# Exploring a minibinder's interface with a nuclear transport factor 2 family protein

The target is a nuclear transport factor 2 family protein from Burkholderiales.

Target sequence, possibly one domain of the protein: MSPMSAQHPAQHQAESKAQVQPQNLALLQQQVRSAETAFAASMAQRDHAAFNQFLSEEAVFFSEDKVLRGKSQVAEGWRPYFLKSQAPFSWAADQIEVLASGTLAHSSGPVYNAKGKLIARFSSIWRLEAEGSWRIIFDKGNEVCDCSDK

Starting minibinder: NERILKIYDTMRTALLLLVPAINREIRERAEREGDPDPERKLREVDAAAARIRRAMDALALRLMQ

Here is the predicted structure of the unmutated complex.
Amino acid sequence: MSPMSAQHPAQHQAESKAQVQPQNLALLQQQVRSAETAFAASMAQRDHAAFNQFLSEEAVFFSEDKVLRGKSQVAEGWRPYFLKSQAPFSWAADQIEVLASGTLAHSSGPVYNAKGKLIARFSSIWRLEAEGSWRIIFDKGNEVCDCSDK
Amino acid sequence: NERILKIYDTMRTALLLLVPAINREIRERAEREGDPDPERKLREVDAAAARIRRAMDALALRLMQ
Repeated sequence: MSPMSAQHPAQHQAESKAQVQPQNLALLQQQVRSAETAFAASMAQRDHAAFNQFLSEEAVFFSEDKVLRGKSQVAEGWRPYFLKSQAPFSWAADQIEVLASGTLAHSSGPVYNAKGKLIARFSSIWRLEAEGSWRIIFDKGNEVCDCSDK
Repeated sequence: NERILKIYDTMRTALLLLVPAINREIRERAEREGDPDPERKLREVDAAAARIRRAMDALALRLMQ
């Protein structure tokens, strides 16, 4: 009498678990949109501590002439932007894409100065951390001209 | 359903905005009143927020399956 060997469908589900279903991708896009919105709000609310909580420990931010590596360098490099009562710029995502794996996302959108003039587009890469929070691992802004804004 | 995703987005965003506001109040009270260990309260807020976020995400995933 053969023992009843359970055939586990887990082998097939392991392959399906490597990719996120399309409906789940839409949900993940909303999670990233929420994170980017709250990240931008930290600047508007002059809240440097809130800004820092969106940073991965290994975040990399590009500037014109240097690269800020790690949460501490990014936090200190961005502190001057939080000193005055008026935020020097604002932003919002108008494009968000999540990888099929569901673990990384790219967001991008316009950046406006304090007068509301379009001055750049940002590009950020977010990673879903093991505890379920989205954190920024890469961030870069690229200046725009009027000819590119159409 | 686009309406459900919009409501989810609003709620998740509200949670992500609420936590920093609570943390600011905790820090301001600690400075004003001399709390020697505000970091414990901040960790408690973070843990509570994580539970709320996980519950909202789990609910939304249930509706999408």

All structures and binding effects here are computed predictions, so experiments could tell a different story.

## The far ends of the binder's helices

The first mutant changes the binder's asparagine 23 to lysine, in the first helix, where Asn23 only grazes the target's Gln53. Would skipping it mean missing a better binder? No, predicted binding falls sharply. The mutant cannot be placed reliably on the target, so there are no contacts to explain the loss. The starting sequence remains the working design.

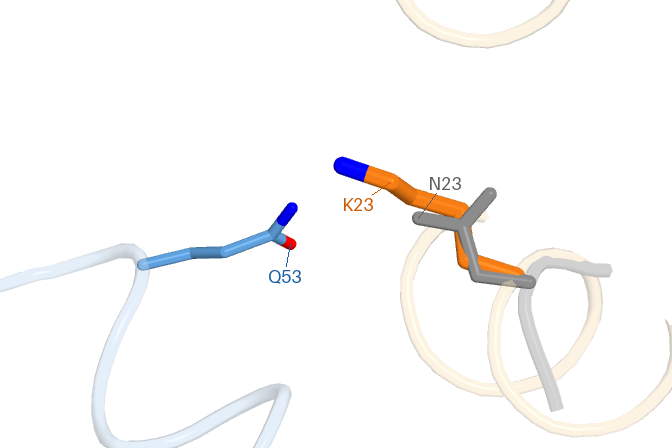
Asparagine 23 to lysine near target Gln53, with the mutant laid onto the earlier pose, the old side chain in gray, the new one in orange and the target in blue. Here and below, any dashes link polar atoms that lie close in one sampled model; the discussion ignores those that don't recur across predictions.

In the binder's second helix, Met64 rests against the target's Gln23. Is it true that changing methionine 64 to serine impairs recognition? No, predicted recognition holds steady, and the working design keeps methionine. Serine just brushes target Gln23 and Leu27, while binder Arg12 gains a hydrogen bond to the backbone of target Gln31. Packing at this tip probably contributes little.

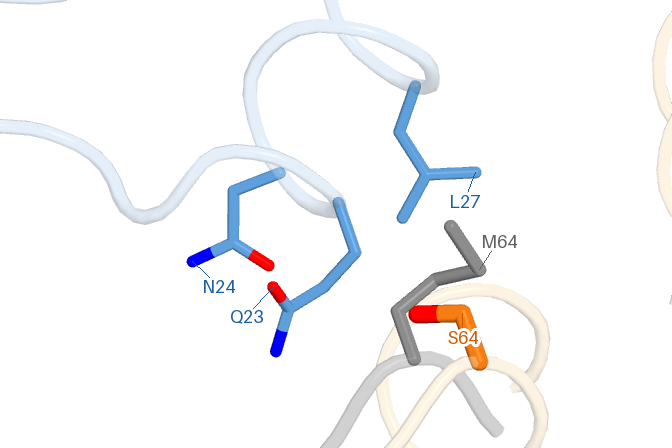
Methionine 64 to serine, with target Gln23, Asn24 and Leu27.

## The middle of the first helix

The binder's Leu16 lies against target Ser34, Ala35 and Ala38. Does changing leucine 16 to glutamine make the binder less sticky? Yes, it is predicted to be less sticky. The pose shifts, and glutamine meets target Phe54 and hydrogen-bonds to the backbone of Gln53 and Trp134. Binder Asp9 and Arg12 find new hydrogen bonds, but Thr13 loses its hold on target Ser34 and Thr37. A polar amide seems poorly suited to the largely nonpolar patch that leucine covers.

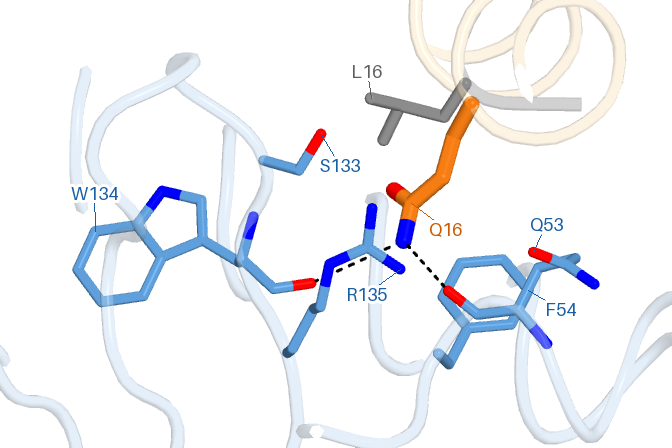
Leucine 16 to glutamine, with the old binder laid onto the new pose beside target Gln53, Phe54, Ser133, Trp134 and Arg135.

Changing leucine 16 to methionine puts a flexible, nonpolar side chain over that same patch. Would leaving it out cost us a better binder? No, computed binding is about the same, so leucine stays. Methionine keeps target Ser34 and Ala35 and trades Ala38 for Phe54. Taken with the glutamine result, this suggests that hydrophobic character matters more here than exact shape.

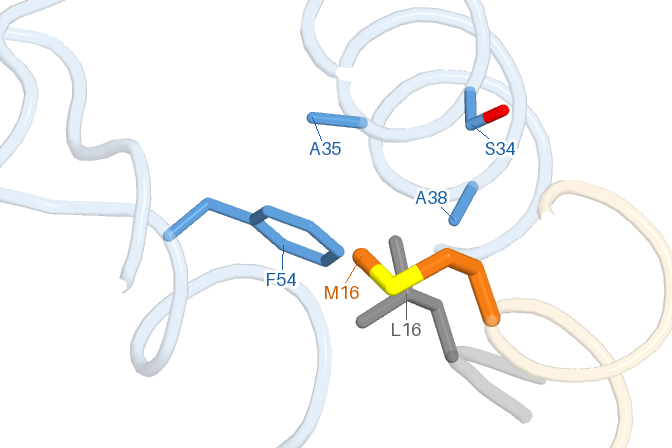
Leucine 16 to methionine, with target Ser34, Ala35, Ala38 and Phe54.

## Around the edges of the interface

Glu25, in the binder's first helix, makes no lasting contact with the target. Would changing glutamate 25 to alanine harm recognition? On the contrary, predicted recognition improves, and this mutant becomes the working design. Alanine has no lasting contact either, so the contacts don't explain the gain. Its strong preference for helices, or the removal of a negative charge, might help.

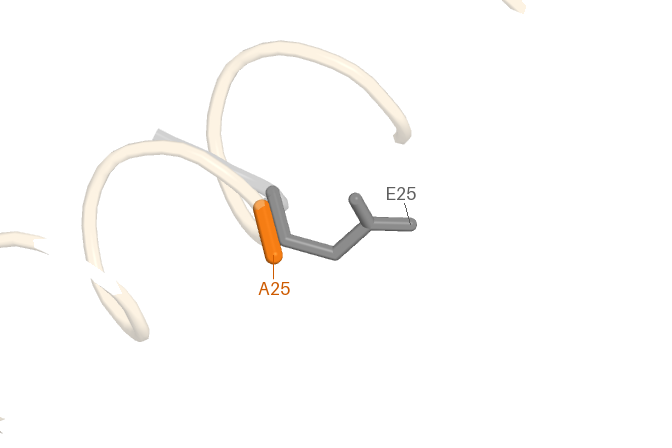
Glutamate 25 to alanine, with no target residue close enough to draw.

On the second helix, binder Asp57 hydrogen-bonds to target Gln31. Does changing aspartate 57 to phenylalanine loosen the binder's grip? Yes, the modelled grip is weaker. The ring settles against target Asn24 and Leu27, but it cannot make the hydrogen bond. The added packing apparently fails to offset the cost of putting a bulky group in place of a small polar one.

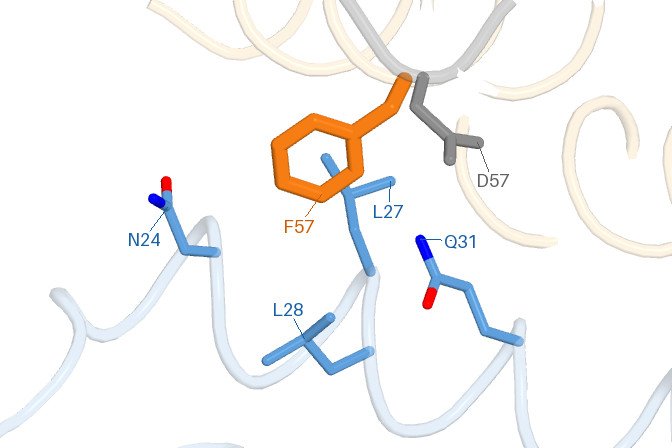
Aspartate 57 to phenylalanine, with target Asn24, Leu27, Leu28 and Gln31.

## Along the first helix's binding face

The binder's Leu5 nestles against Ala26, Leu27 and Gln30 on a target helix. If we pass over leucine 5 to alanine, do we miss an improvement? No, predicted binding declines. Alanine scarcely reaches target Gln30, and nearby binder Tyr8 loses both its packing and its hydrogen bond with target Gln31. Leucine probably supports its neighbors' contacts as well as making its own.

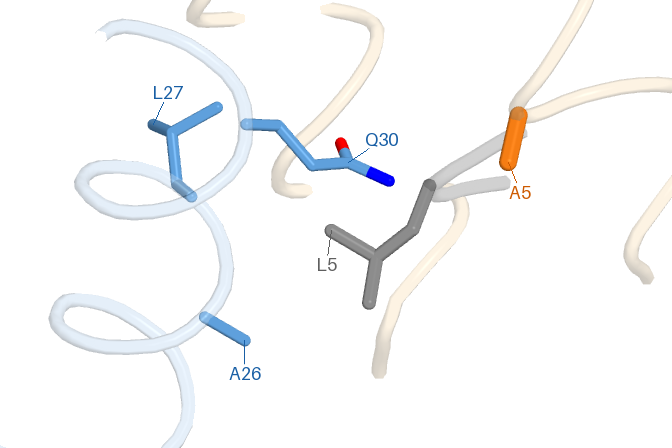
Leucine 5 to alanine, with target Ala26, Leu27 and Gln30.

Changing leucine 5 to valine offers those same three target residues a branched side chain one carbon shorter. Is recognition impaired? Yes, it is predicted to suffer badly. Valine holds only target Gln30. Despite some new packing elsewhere, binder Tyr8 again lets go of target Gln31, and binder Thr13 loses its hydrogen bond to target Ser34. Both replacements seem too short, and valine's branching next to the backbone, which helices disfavor, may add to the cost.

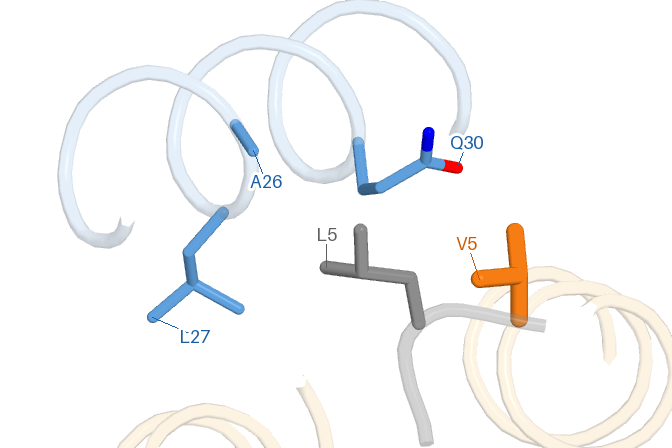
Leucine 5 to valine, with target Ala26, Leu27 and Gln30.

Binder Arg12 leans on target Gln31 and Ser34. Is the binder less sticky after changing arginine 12 to alanine? No, it is predicted to be about equally sticky, and arginine stays. Alanine only skims target Ser34. Other contacts come and go: binder Asp9 gains a hydrogen bond to target Gln30, for example, while binder Thr13 loses one to target Ser34. The long arginine side chain appears dispensable.

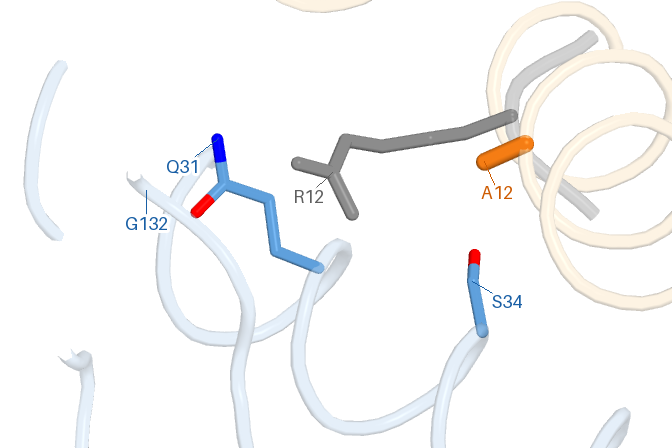
Arginine 12 to alanine, with target Gln31, Ser34 and Gly132.

Farther along, binder Arg24 lies against Asp47 in a target loop and forms a salt bridge with it. Would dropping arginine 24 to histidine mean overlooking a better binder? No, computed binding is far weaker. Histidine makes no stable contact with the target. Being shorter and mostly uncharged at neutral pH, it probably lacks both the reach and the charge to hold this loop.

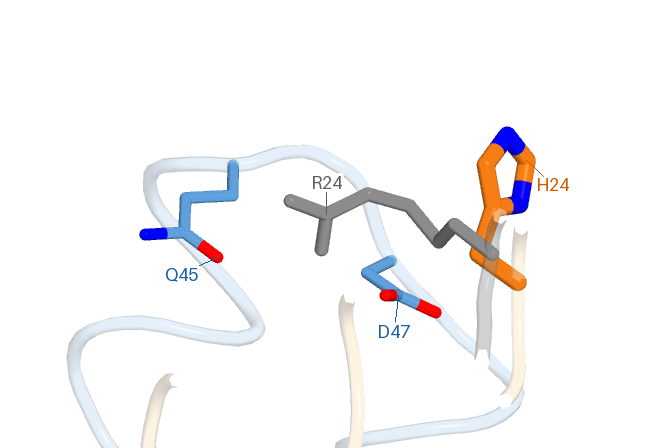
Arginine 24 to histidine, with target Gln45 and Asp47.

Back where the binder meets target Gln31 and Ser34, is it fair to say that changing arginine 12 to threonine hurts recognition? Yes, modelled recognition worsens. Threonine actually adds a hydrogen bond to target Ser34, so contacts alone don't account for this. Since alanine is tolerated, lost bulk is an unlikely cause. Arginine and alanine both suit helices, whereas threonine, branched like valine, may unsettle this one.

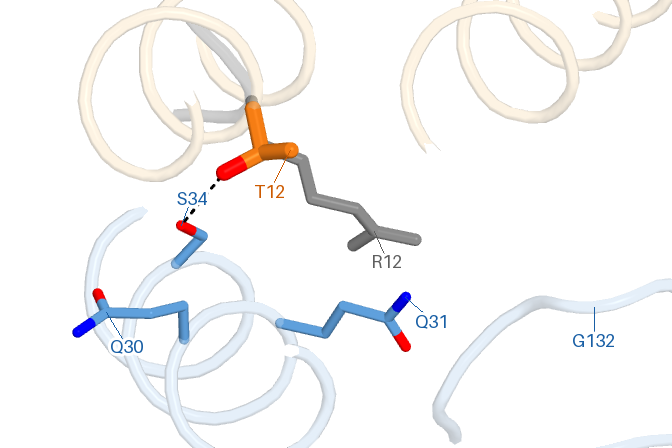
Arginine 12 to threonine, with target Gln30, Gln31, Ser34 and Gly132.

Binder Asp9 touches target Gln30 and hydrogen-bonds to Ser34. Does changing aspartate 9 to asparagine reduce stickiness? No, the binder is predicted to become stickier, and Asn9 joins Ala25 in the working design. Asparagine keeps both contacts and adds a backbone hydrogen bond with target Ser34, although binder Arg12 slips off that serine and binder Asp57 loses its bond to target Gln31. A neutral amide may be easier than a charged group to bury against these uncharged polar partners.

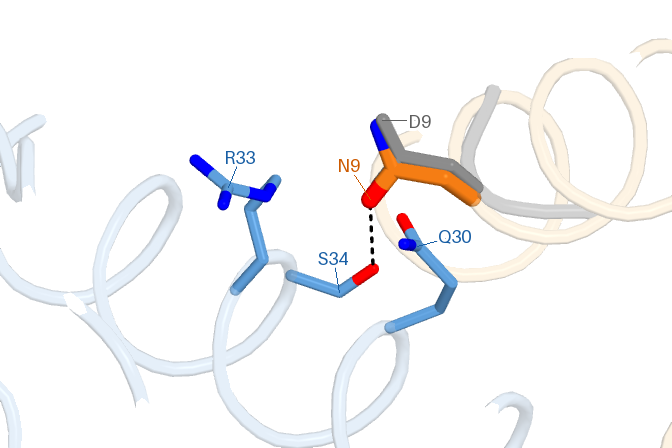
Aspartate 9 to asparagine, with target Gln30, Arg33 and Ser34.

Binder Pro20 sits within the first helix and touches target Ala50. Would setting aside proline 20 to methionine mean missing a better binder? Yes, predicted binding improves, and the working design takes on Met20. Methionine spreads across target Ala38, Ala41, Ser42, Ala50 and Phe54. Binder Arg27 also reaches target Ala49, while binder Leu16 gives up target Ala35. The gain plausibly comes from filling a mostly hydrophobic hollow, from removing a proline that strains the helix, or from both.

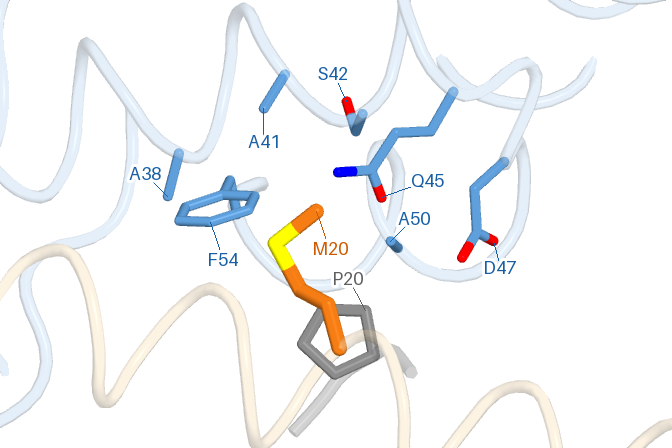
Proline 20 to methionine, with target Ala38, Ala41, Ser42, Gln45, Asp47, Ala50 and Phe54.

## The patches around the target's Leu27 and Phe54

On the second helix, binder Leu61 rests on target Asn24 and Leu27. Does changing leucine 61 to glutamine impair recognition? No, predicted recognition is essentially unchanged, and leucine is retained. Glutamine still lies against target Leu27 but loses Asn24, which suggests that this spot has no strict need for a hydrophobic residue.

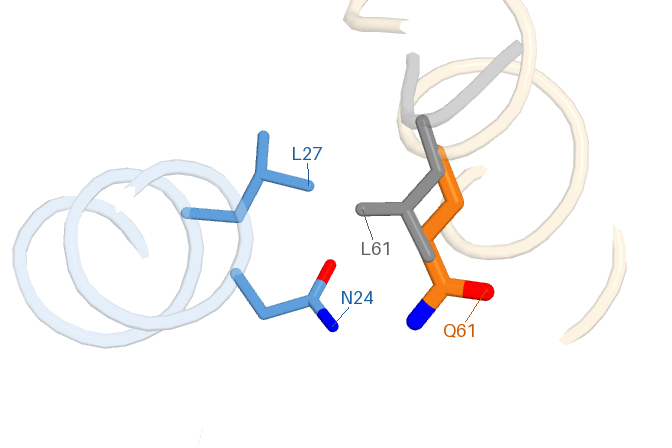
Leucine 61 to glutamine, with target Asn24 and Leu27.

Binder Tyr8 covers target Leu27, Gln30 and Gln31, and hydrogen-bonds to Gln31. With tyrosine 8 to methionine, does the binder cling less well? Yes, it is expected to cling less well. Methionine keeps only target Leu27, and gains elsewhere, including a hydrogen bond from binder Arg53 to target Ser133, don't make up the difference. Tyrosine's broad ring and hydroxyl likely suit a surface that mixes nonpolar and polar groups.

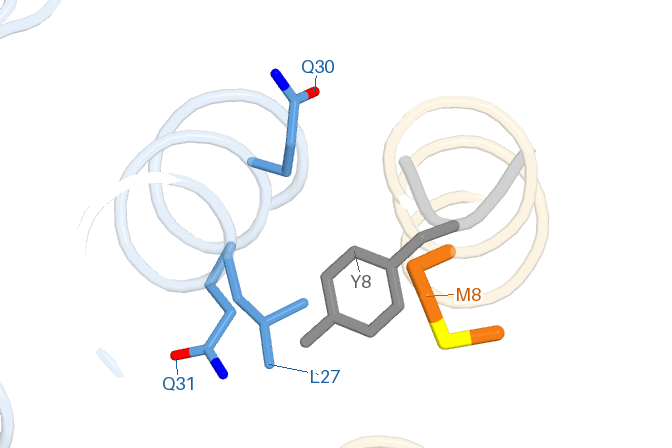
Tyrosine 8 to methionine, with target Leu27, Gln30 and Gln31.

Binder Met20 now contacts target Ala38, Ala41, Ser42, Ala50 and Phe54. Would we forgo a better binder by omitting methionine 20 to phenylalanine? No, computed binding is about level, so methionine remains. The ring touches the same residues, suggesting that either large hydrophobic side chain can fill the space.

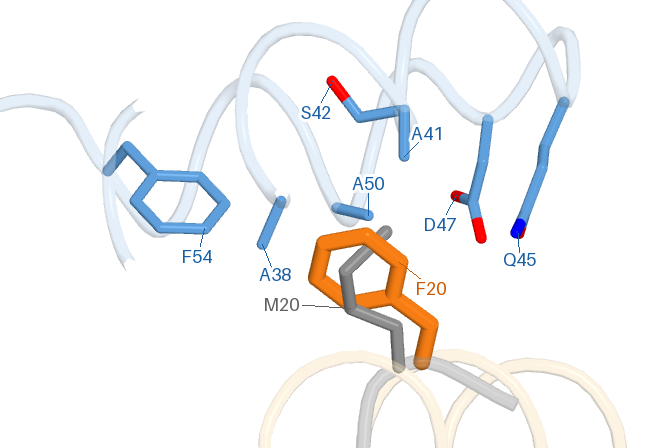
Methionine 20 to phenylalanine, with target Ala38, Ala41, Ser42, Gln45, Asp47, Ala50 and Phe54.

Changing the binder's leucine 61 to arginine puts a charge where leucine meets target Asn24 and Leu27. Is it true that recognition suffers? No, it is predicted to stay steady, and the working design is unchanged. Arginine makes only glancing contact with those two residues. As with glutamine, losing some packing here seems to cost little.

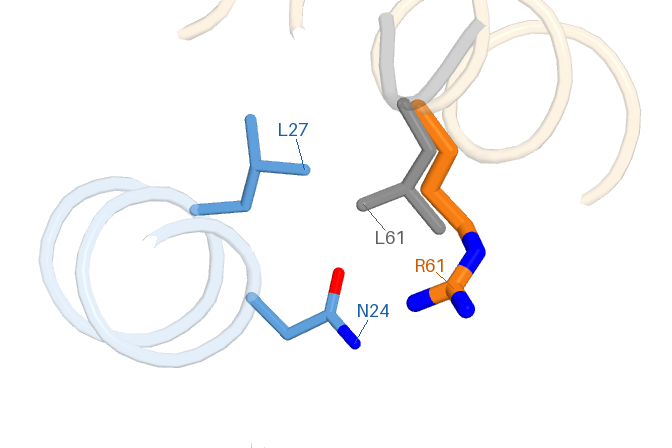
Leucine 61 to arginine, with target Asn24 and Leu27.

## The interface as a whole

The best design carries three replacements: aspartate 9 to asparagine, proline 20 to methionine and glutamate 25 to alanine. It is predicted to bind far better than the starting design, and its interface is modelled with confidence.

Final sequence: NERILKIYNTMRTALLLLVMAINRAIRERAEREGDPDPERKLREVDAAAARIRRAMDALALRLMQ

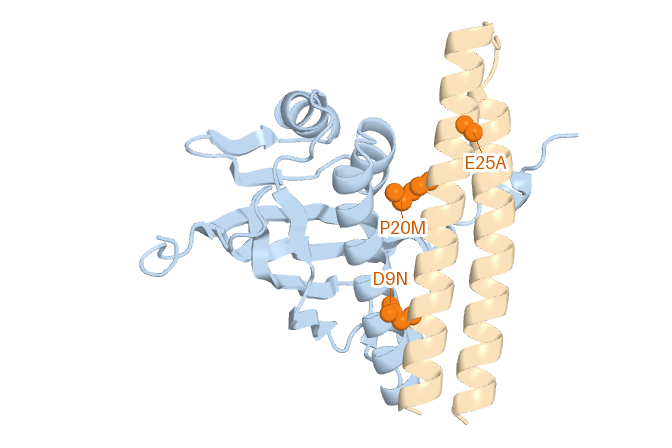
The final complex, with the target in pale blue, the binder in pale orange and the side chains that differ from the start as orange spheres.

The predictions favor a binder whose first helix carries most of the interface, running along the target helix from Ala26 to Ser42. At one end, they favor leucine's reach at binder position 5, tyrosine's ring and hydroxyl at 8, and a neutral hydrogen-bonding amide at 9. Farther along, they favor leucine or methionine at 16 and a large hydrophobic residue, methionine or phenylalanine, at 20. Arginine is strongly preferred to histidine at 24, although in the final model it bonds to the backbone of target Gln45 instead of pairing with Asp47. Alanine is preferred to glutamate at 25, off the contact surface.

Binder Thr13, Leu17, Arg27, Arg53 and Ala60 also touch the target, but no mutant tests them. Positions 61 and 64 tolerate the polar replacements tried, and position 12 accepts alanine.

The predictions argue against shortening the side chain at 5, giving up the tyrosine at 8, or leaving proline at 20. They also disfavor threonine at 12, glutamine at 16, lysine at 23 and phenylalanine at 57. Several of those mutants make new contacts and still lose predicted affinity, so each new contact has to be weighed against what it displaces and how well the residue suits its helix.